# Nanobody substitutions against a clostridial L7Ae-like protein

The target was the 50S ribosomal protein L7Ae-like protein from Clostridia. The site was a largely hydrophobic helical face, bordered by a loop and nearby strands.

Target sequence: MESLKTAKKVVGCKQTRRAIQEGRASVLFLADDADPMLTAPLALEATMQGIEIVRAPTMTALGRHCGISVSAACAAIVR

Starting nanobody (VHH): QVQLQESGGGLVQAGGSLRLSCAASGTFSIFDYMGWYRQAPGKERELVAGIDKGGETIYADSVKSRFTISRDNAKNTVYLQMNSLKPEDTAVYYCAALRLTPKIKGYWGQGTQVTVSS

This is the structural model for those sequences.
Amino acid sequence: MESLKTAKKVVGCKQTRRAIQEGRASVLFLADDADPMLTAPLALEATMQGIEIVRAPTMTALGRHCGISVSAACAAIVR
Amino acid sequence: QVQLQESGGGLVQAGGSLRLSCAASGTFSIFDYMGWYRQAPGKERELVAGIDKGGETIYADSVKSRFTISRDNAKNTVYLQMNSLKPEDTAVYYCAALRLTPKIKGYWGQGTQVTVSS
Repeated sequence: MESLKTAKKVVGCKQTRRAIQEGRASVLFLADDADPMLTAPLALEATMQGIEIVRAPTMTALGRHCGISVSAACAAIVR
Repeated sequence: QVQLQESGGGLVQAGGSLRLSCAASGTFSIFDYMGWYRQAPGKERELVAGIDKGGETIYADSVKSRFTISRDNAKNTVYLQMNSLKPEDTAVYYCAALRLTPKIKGYWGQGTQVTVSS
């Protein structure tokens, strides 16, 4: 989680999905209190590609770890 | 060990219907999420429909009102009823399933071809 603040990343599920589809994502972050219908498709794609999945307890916590002032349902470290 | 097997694909005329089934074997546990994805030649795999274990569903805009996803937890099976089929629905359709606990693990089927002729 600490590395997410300084890493090259995308935040938000639309940008995260695109990064996964384009093969640019190395780690996927998902908030446990996010809507599972939003996050489950991302988790499925990540598991197919062998992308590590890291869970945050809340969207607020994930947003904070990304260094933003708003909550986030998903984020990814990118190459 | 865990395997997903799709069935029900085939060739159909535009305006027709097909029902896809996907049965899981090698486990008695129900999945947290199951879904259908499709991939046409030269295109990226896209979500078609998904359903969680509580029955909540999502659909791609392109298939809303025409396709219905459902699941039978006792049989560990997910279905996709496809009505009013169009040539642009032609693709390989993949079943997918997700387990969230104890660790996140995803499973994919081998795919079934759906071809819609005009």

Numbering runs sequentially along each chain, without an antibody scheme. All structures and binding effects here were computed, and none was measured.

At the start, the nanobody's CDR1 and CDR2 met target Met37, CDR3 reached across to target Arg55, and the framework covered target Pro41, Leu44 and Met48. Each round made substitutions in the incumbent, the best nanobody so far, and was compared with it.

## Round 1: Asp52Thr and Gly106Gln

Asp52Thr with Gly106Gln ranked worse. In the starting nanobody, Asp52 of CDR2 rested against target Met37, while Gly106 of CDR3 only grazed target Leu44 and Thr47. The variant had no reliable docked structure, so contacts could not explain the drop, and the starting design stayed.

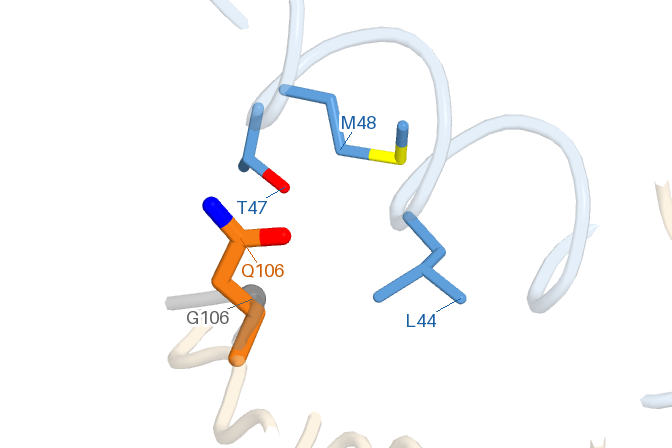
Gly106Gln near target Leu44, Thr47 and Met48, with the old side chain gray, the new one orange and target residues blue. Throughout, dashed lines are the polar contacts of just the one model drawn; a bond that most other predictions lack is treated as absent in the text.

## Round 2: Tyr33Trp, Leu98Val and Leu100Phe

With Tyr33Trp, Leu98Val and Leu100Phe, the modelled interaction got much stronger. In CDR1, Trp33 kept the tyrosine's contacts with target Met37, Ala40 and Leu44 and traded Pro41 for Pro36. In CDR3, the shorter Val98 held target Ala40 and Leu44 but released Ala43.

Phe100 lay against target Pro36 and Ala40, and the backbone hydrogen bond to target Arg55 passed from binder position 100 to Pro102. Broad aromatic rings plausibly suited the low, nonpolar surface of proline and alanine, though no single substitution could take the credit. All three were carried forward.

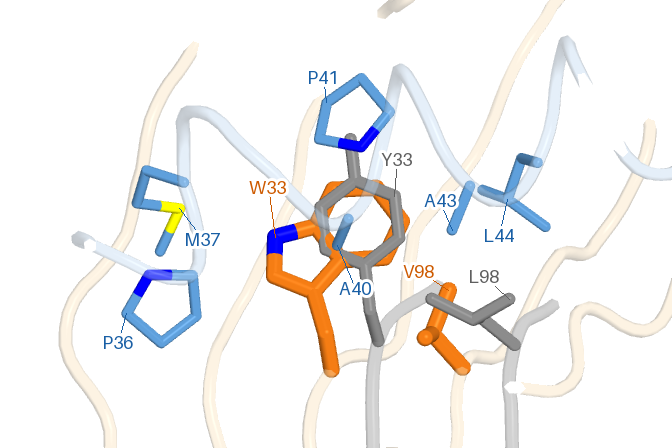
Tyr33Trp and Leu98Val with target Pro36, Met37, Ala40 and Leu44.

## Round 3: Trp33Met and Phe100Tyr

Trp33Met plus Phe100Tyr ranked far worse and was discarded. Met33 still touched target Met37 and Ala40 but lost Pro36 and Leu44. Tyr100 formed hydrogen bonds to target Thr39 and the backbone of Pro36 and Ala40. Polar groups must shed water to make such bonds, so these may have offered little to offset the lost packing.

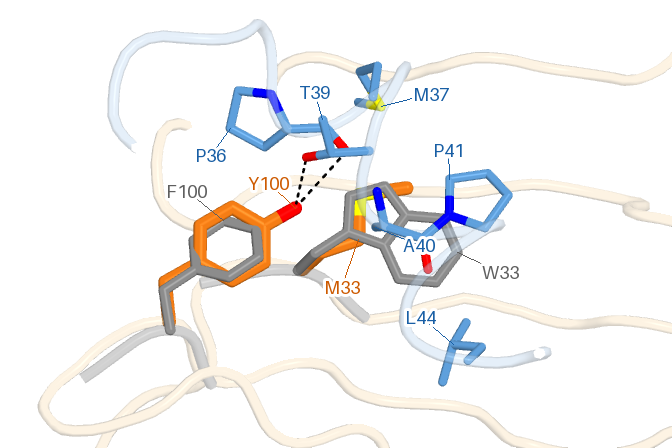
Phe100Tyr and Trp33Met with target Pro36, Met37, Thr39, Ala40 and Leu44.

## Round 4: Gly106Gln

Gly106Gln alone made the modelled interaction stronger and was kept. The glycine had offered only a backbone hydrogen bond to target Thr47. Glutamine packed against target Ala43 and Leu44 and hydrogen-bonded to Thr47 and the Ala43 backbone, its nonpolar stem and amide tip apparently suiting this mixed surface.

Elsewhere, framework Tyr37 gained a hydrogen bond to target Glu45, binder Trp33 shifted from target Pro36 to Pro41, and binder Ile104 left target Leu30 and Ile53.

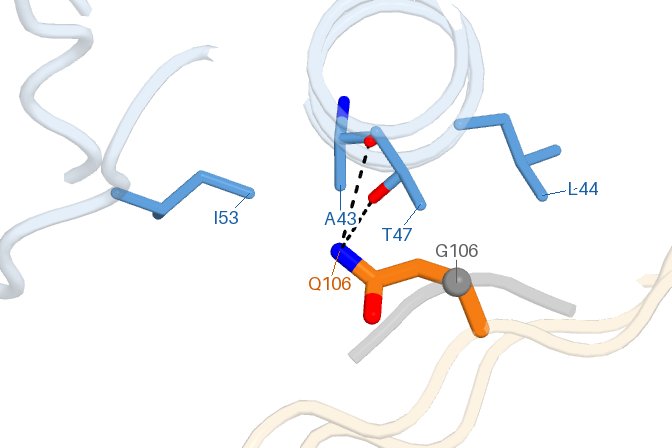
Gly106Gln beside target Ala43, Leu44 and Thr47.

## Round 5: Gly50Leu, Asp52Tyr and Thr57Ile

The CDR2 trio Gly50Leu, Asp52Tyr and Thr57Ile ranked far worse, leaving the incumbent in place. Asp52 had packed against target Met37, which Gly50 and Thr57 only skimmed. No convincing complex emerged. The added bulk may have crowded the methionine, but the culprit could not be singled out.

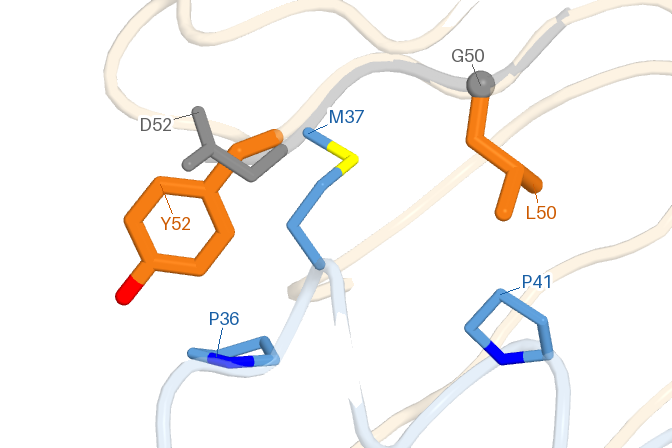
Gly50Leu and Asp52Tyr overlaid on the incumbent's pose, near target Pro36, Met37 and Pro41.

## Round 6: Gly50Arg, Val98Ile and Phe100Tyr

Combining Gly50Arg, Val98Ile and Phe100Tyr also ranked far worse, with no dependable pose, and none was retained. The incumbent's Val98 covered target Ala40 and Leu44. Its Phe100 covered target Pro36, Thr39 and Ala40 and bonded to Arg55 through the backbone. Leucine at 98 and tyrosine at 100 had each appeared in docked models, which cast suspicion on the long, charged Arg50.

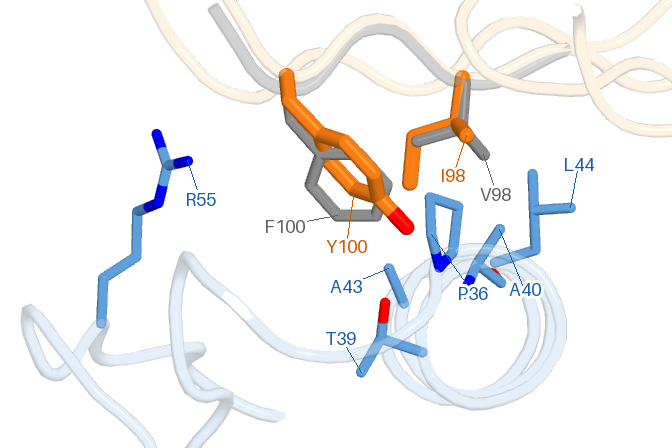
Phe100Tyr and Val98Ile overlaid on the incumbent's pose, near target Pro36, Thr39, Ala40 and Leu44.

## Round 7: Gly50Thr, Ile51Arg and Phe100Pro

Gly50Thr, Ile51Arg and Phe100Pro were dropped after ranking far worse. Binder Gly50 and Ile51 had been at the fringe of target Met37. Proline removed the aromatic ring at 100 and the backbone NH, so it may have disrupted both packing and the link to target Arg55. Without a trustworthy structure, that remained a guess.

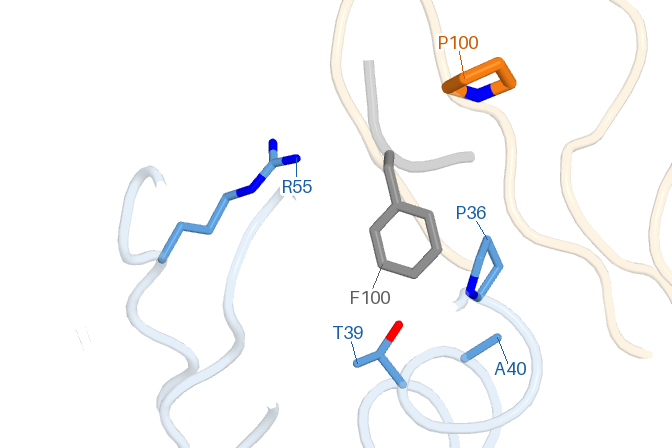
Phe100Pro overlaid on the incumbent's pose, near target Pro36, Thr39, Ala40 and Arg55.

## Round 8: Asp52Thr

Asp52Thr alone left the ranking essentially unchanged and was not adopted. Threonine preserved the contact with target Met37 and removed a negative charge close to target Asp35. That repulsion had apparently cost little, or its relief was offset elsewhere.

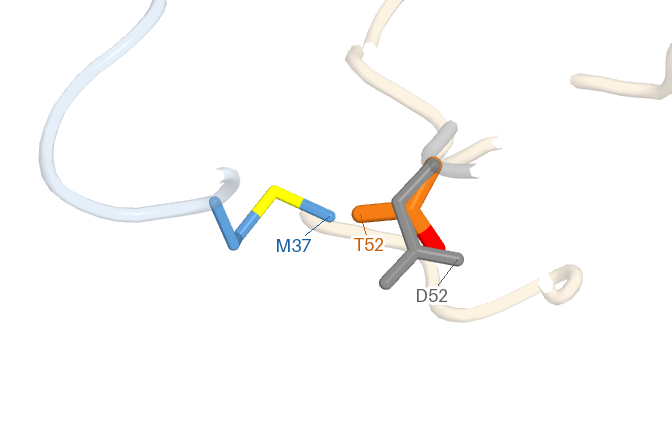
Asp52Thr beside target Met37.

## Round 9: Asp52Thr and Ile58Lys

When Asp52Thr was paired with Ile58Lys, the modelled interaction got stronger, and both joined the incumbent. Thr52 again removed the charge near target Asp35, and both CDR2 positions still touched target Met37. Binder Trp33 regained target Pro36, framework Leu47 met target Pro41, and binder Gln106 added packing against target Thr47.

Since Thr52 alone had been neutral, the gain pointed to Lys58 or the pairing. Lysine made no salt bridge, and its own contacts did not explain the benefit.

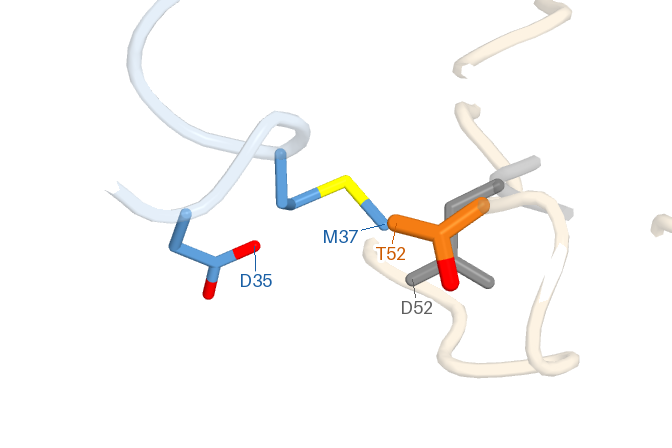
Asp52Thr near target Asp35 and Met37.

## Round 10: Ala96Trp

Ala96Trp ranked far worse and was rejected. The alanine, at the base of CDR3, had sat against target Leu44, which was also surrounded by binder Trp33, Val98 and Trp108. The variant could not be placed with confidence, probably because that enclosure had no room for another indole.

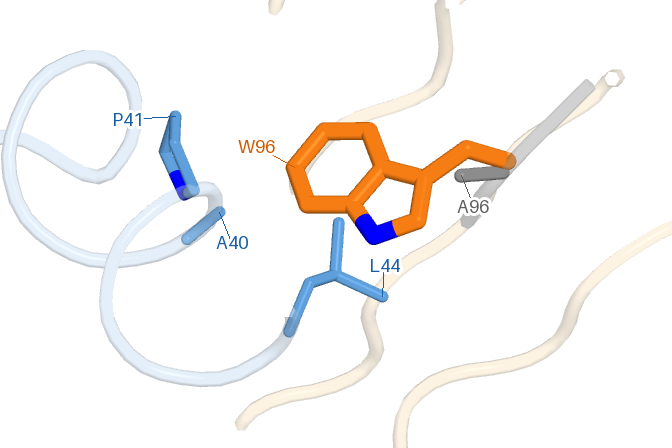
Ala96Trp overlaid on the incumbent's pose, near target Ala40, Pro41 and Leu44.

## Round 11: Phe100Leu and Gln106Val

The modelled interaction got weaker with Phe100Leu and Gln106Val, so the incumbent stood. Leu100 kept target Pro36, Ala40 and the backbone bond to Arg55 but lost Thr39. Val106 touched target Leu44 and Thr47, but it missed Ala43 and could not make glutamine's side-chain hydrogen bonds.

Binder Trp33 also lost target Pro36 and Leu44, framework Tyr37 lost its bond to target Glu45, and binder Lys58 came near the like-charged target Arg17. Any of these shifts could have contributed.

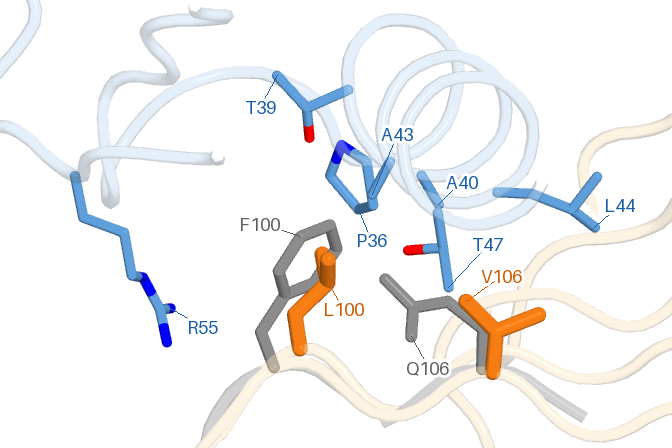
Phe100Leu and Gln106Val with target Pro36, Thr39, Ala43, Leu44 and Thr47.

## Round 12: Gly50Lys, Ile51Thr and Pro102Leu

Gly50Lys, Ile51Thr and Pro102Leu together ranked far worse and went no further. The original residues had made only marginal contact, Gly50 and Ile51 with target Met37 and Pro102 with target Arg55. No credible pose was found. Once again a side chain at binder position 50 accompanied the drop, suggesting little room there.

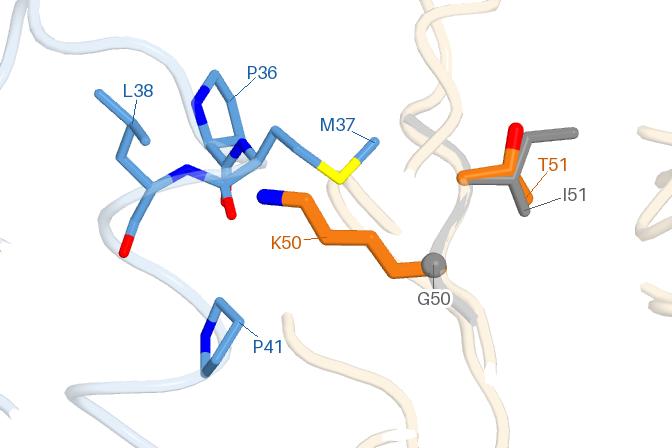
Gly50Lys and Ile51Thr overlaid on the incumbent's pose, near target Pro36, Met37, Leu38 and Pro41.

## Round 13: Lys58Asp, Phe100Leu and Gln106Val

Lys58Asp, Phe100Leu and Gln106Val ranked about level with the incumbent, which remained. Asp58 touched target Met37 as lysine had. Leu100 kept target Pro36 and the Arg55 bond but lost Thr39 and Ala40, and Val106 again lacked glutamine's hydrogen bonds.

Only Asp58 distinguished this variant from round 11, so it seemed to offset the other two substitutions, perhaps by avoiding repulsion with target Arg17. Position 58 evidently did not require a positive charge.

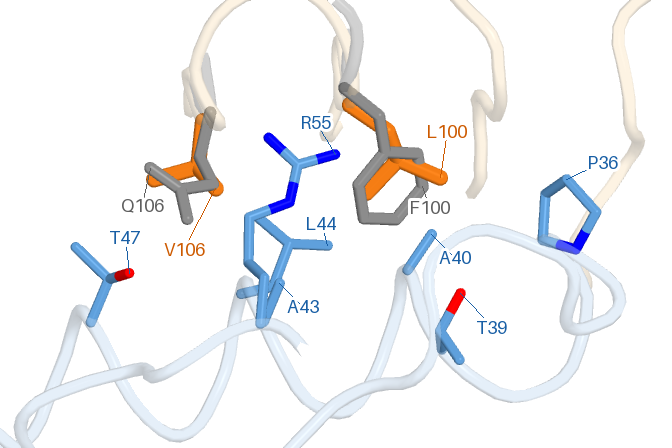
Phe100Leu and Gln106Val with target Pro36, Thr39, Ala40, Leu44 and Thr47.

## Round 14: Ala96Val and Gln106Arg

Ala96Val with Gln106Arg ranked far worse, yielded no reliable complex and was set aside. Both positions had touched target Leu44, with Gln106 also bonding to target Thr47 and the Ala43 backbone. Branched valine may have crowded the leucine, or arginine may have been too long and charged to replace the amide.

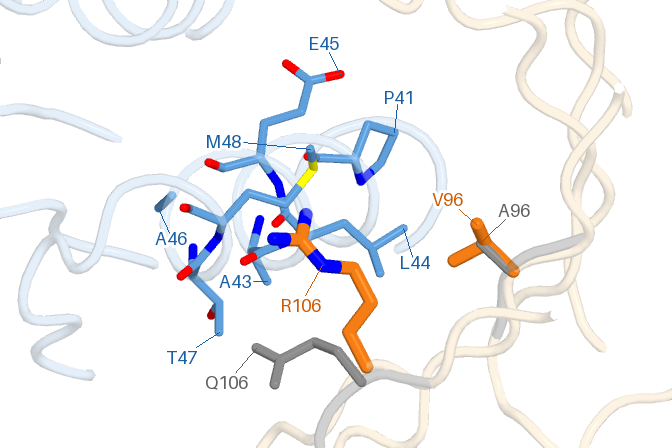
Gln106Arg and Ala96Val overlaid on the incumbent's pose, near target Ala43, Leu44, Glu45 and Thr47.

## Round 15: Thr52Val and Pro102Leu

Thr52Val and Pro102Leu made the modelled interaction stronger, and both were carried forward. Valine, with a methyl in place of threonine's hydroxyl, added target Pro36 to the Met37 contact. Binder Asp32 reached that proline too.

Where Pro102 had only brushed target Arg55, the backbones of binder Leu102 and Thr101 now hydrogen-bonded to it, replacing the bond from Phe100. Binder Gln106 moved its bond from the backbone of target Ala43 to that of Leu44. A more nonpolar CDR2 and a less constrained CDR3 were both plausible causes.

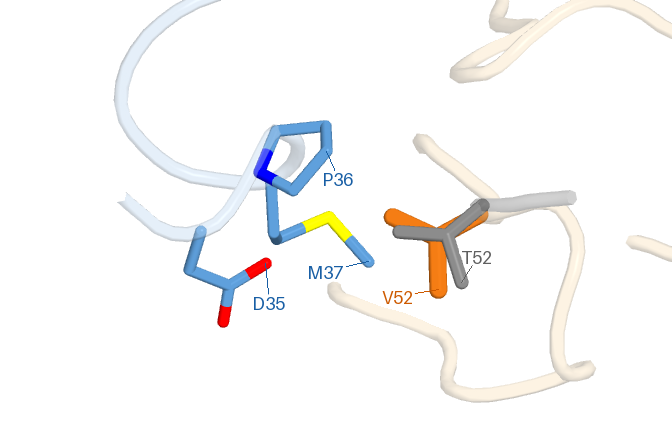
Thr52Val near target Asp35, Pro36 and Met37.

## Round 16: Trp33Asp and Gly50Tyr

Trp33Asp and Gly50Tyr ranked far worse, and neither was kept. The tryptophan had spanned target Pro36, Met37, Ala40, Pro41 and Leu44. Although no firm pose was available, a short acid seemed a poor match for that nonpolar patch, and Tyr50 may have crowded target Met37, which glycine had scarcely touched.

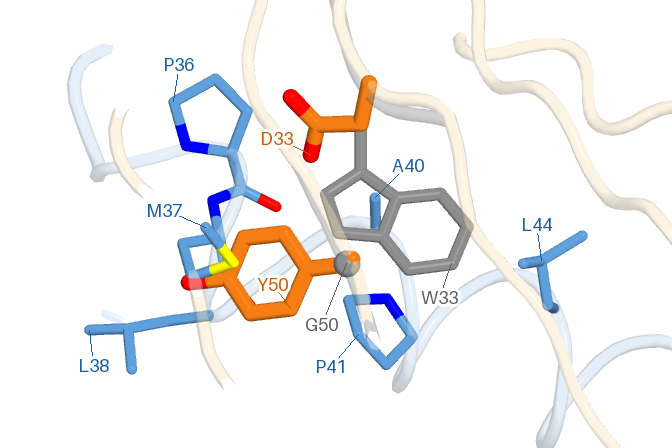
Trp33Asp and Gly50Tyr overlaid on the incumbent's pose, near target Pro36, Met37, Ala40, Pro41 and Leu44.

## Round 17: Trp33Leu

Trp33Leu by itself ranked far worse, with no convincing docked model, and the incumbent held. This isolated the importance of binder position 33. Leucine was hydrophobic too, but probably lacked the broad, flat surface needed to stretch from target Pro36 to Leu44.

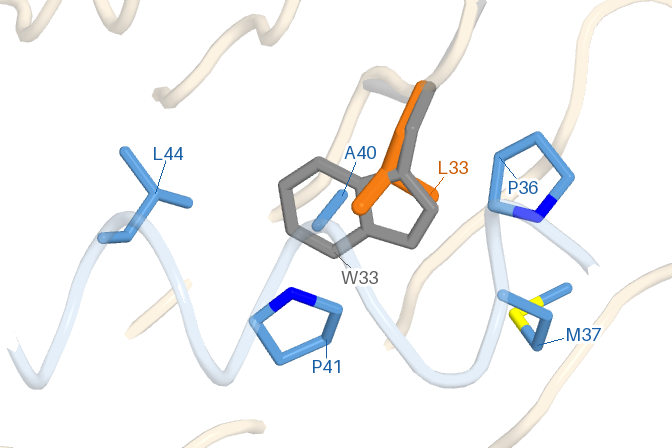
Trp33Leu overlaid on the incumbent's pose, near target Pro36, Met37, Ala40, Pro41 and Leu44.

## The resulting design

The best design came from round 15 and carried Tyr33Trp, Asp52Val, Ile58Lys, Leu98Val, Leu100Phe, Pro102Leu and Gly106Gln. It ranked far better than the start, and its interface was predicted with confidence.

Final nanobody: QVQLQESGGGLVQAGGSLRLSCAASGTFSIFDWMGWYRQAPGKERELVAGIVKGGETKYADSVKSRFTISRDNAKNTVYLQMNSLKPEDTAVYYCAAVRFTLKIKQYWGQGTQVTVSS

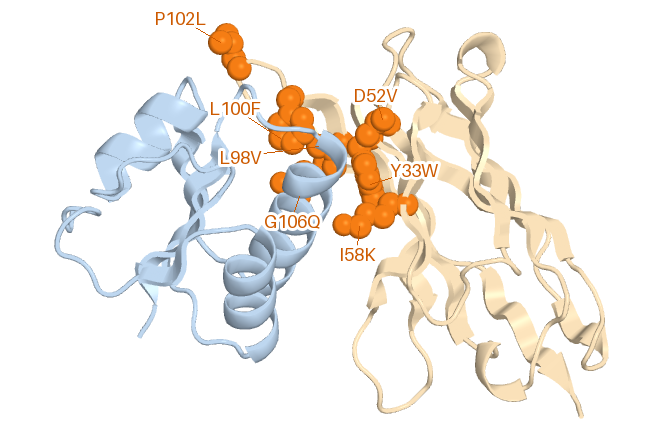
The whole final complex, with the target pale blue, the binder pale orange and side chains that differ from the start as orange spheres.

## What this target wants from a binder

The predictions favored broad nonpolar coverage of the target helix from Pro36 to Met48. On the binder, that meant a large aromatic at 33, with tryptophan the best supported. Phe100 over target Pro36 and Ala40, Val98 beside Leu44, and Val52 against Pro36 and Met37 completed the patch, though each arrived in a combination. Framework Tyr37, Arg45 and Trp108 covered target Leu44 and Met48.

Polar contacts were favored at the edges: binder Gln106 bonding to target Thr47 and the helix backbone, and the CDR3 backbone at 101 and 102 meeting target Arg55. Binder position 58 accommodated either charge, while Glu56 remained an untested like-charge neighbor of target Asp35.

The predictions argued against smaller, nonaromatic residues at binder position 33 and against bulk at 96. Every variant replacing Gly50 also fared badly, as did those with tyrosine or proline at 100 or arginine at 106, although these were never tested alone. Background mattered too: Asp52Thr and Gly106Gln ranked worse together in the starting nanobody, yet each was part of a predicted gain once Trp33, Val98 and Phe100 were in place.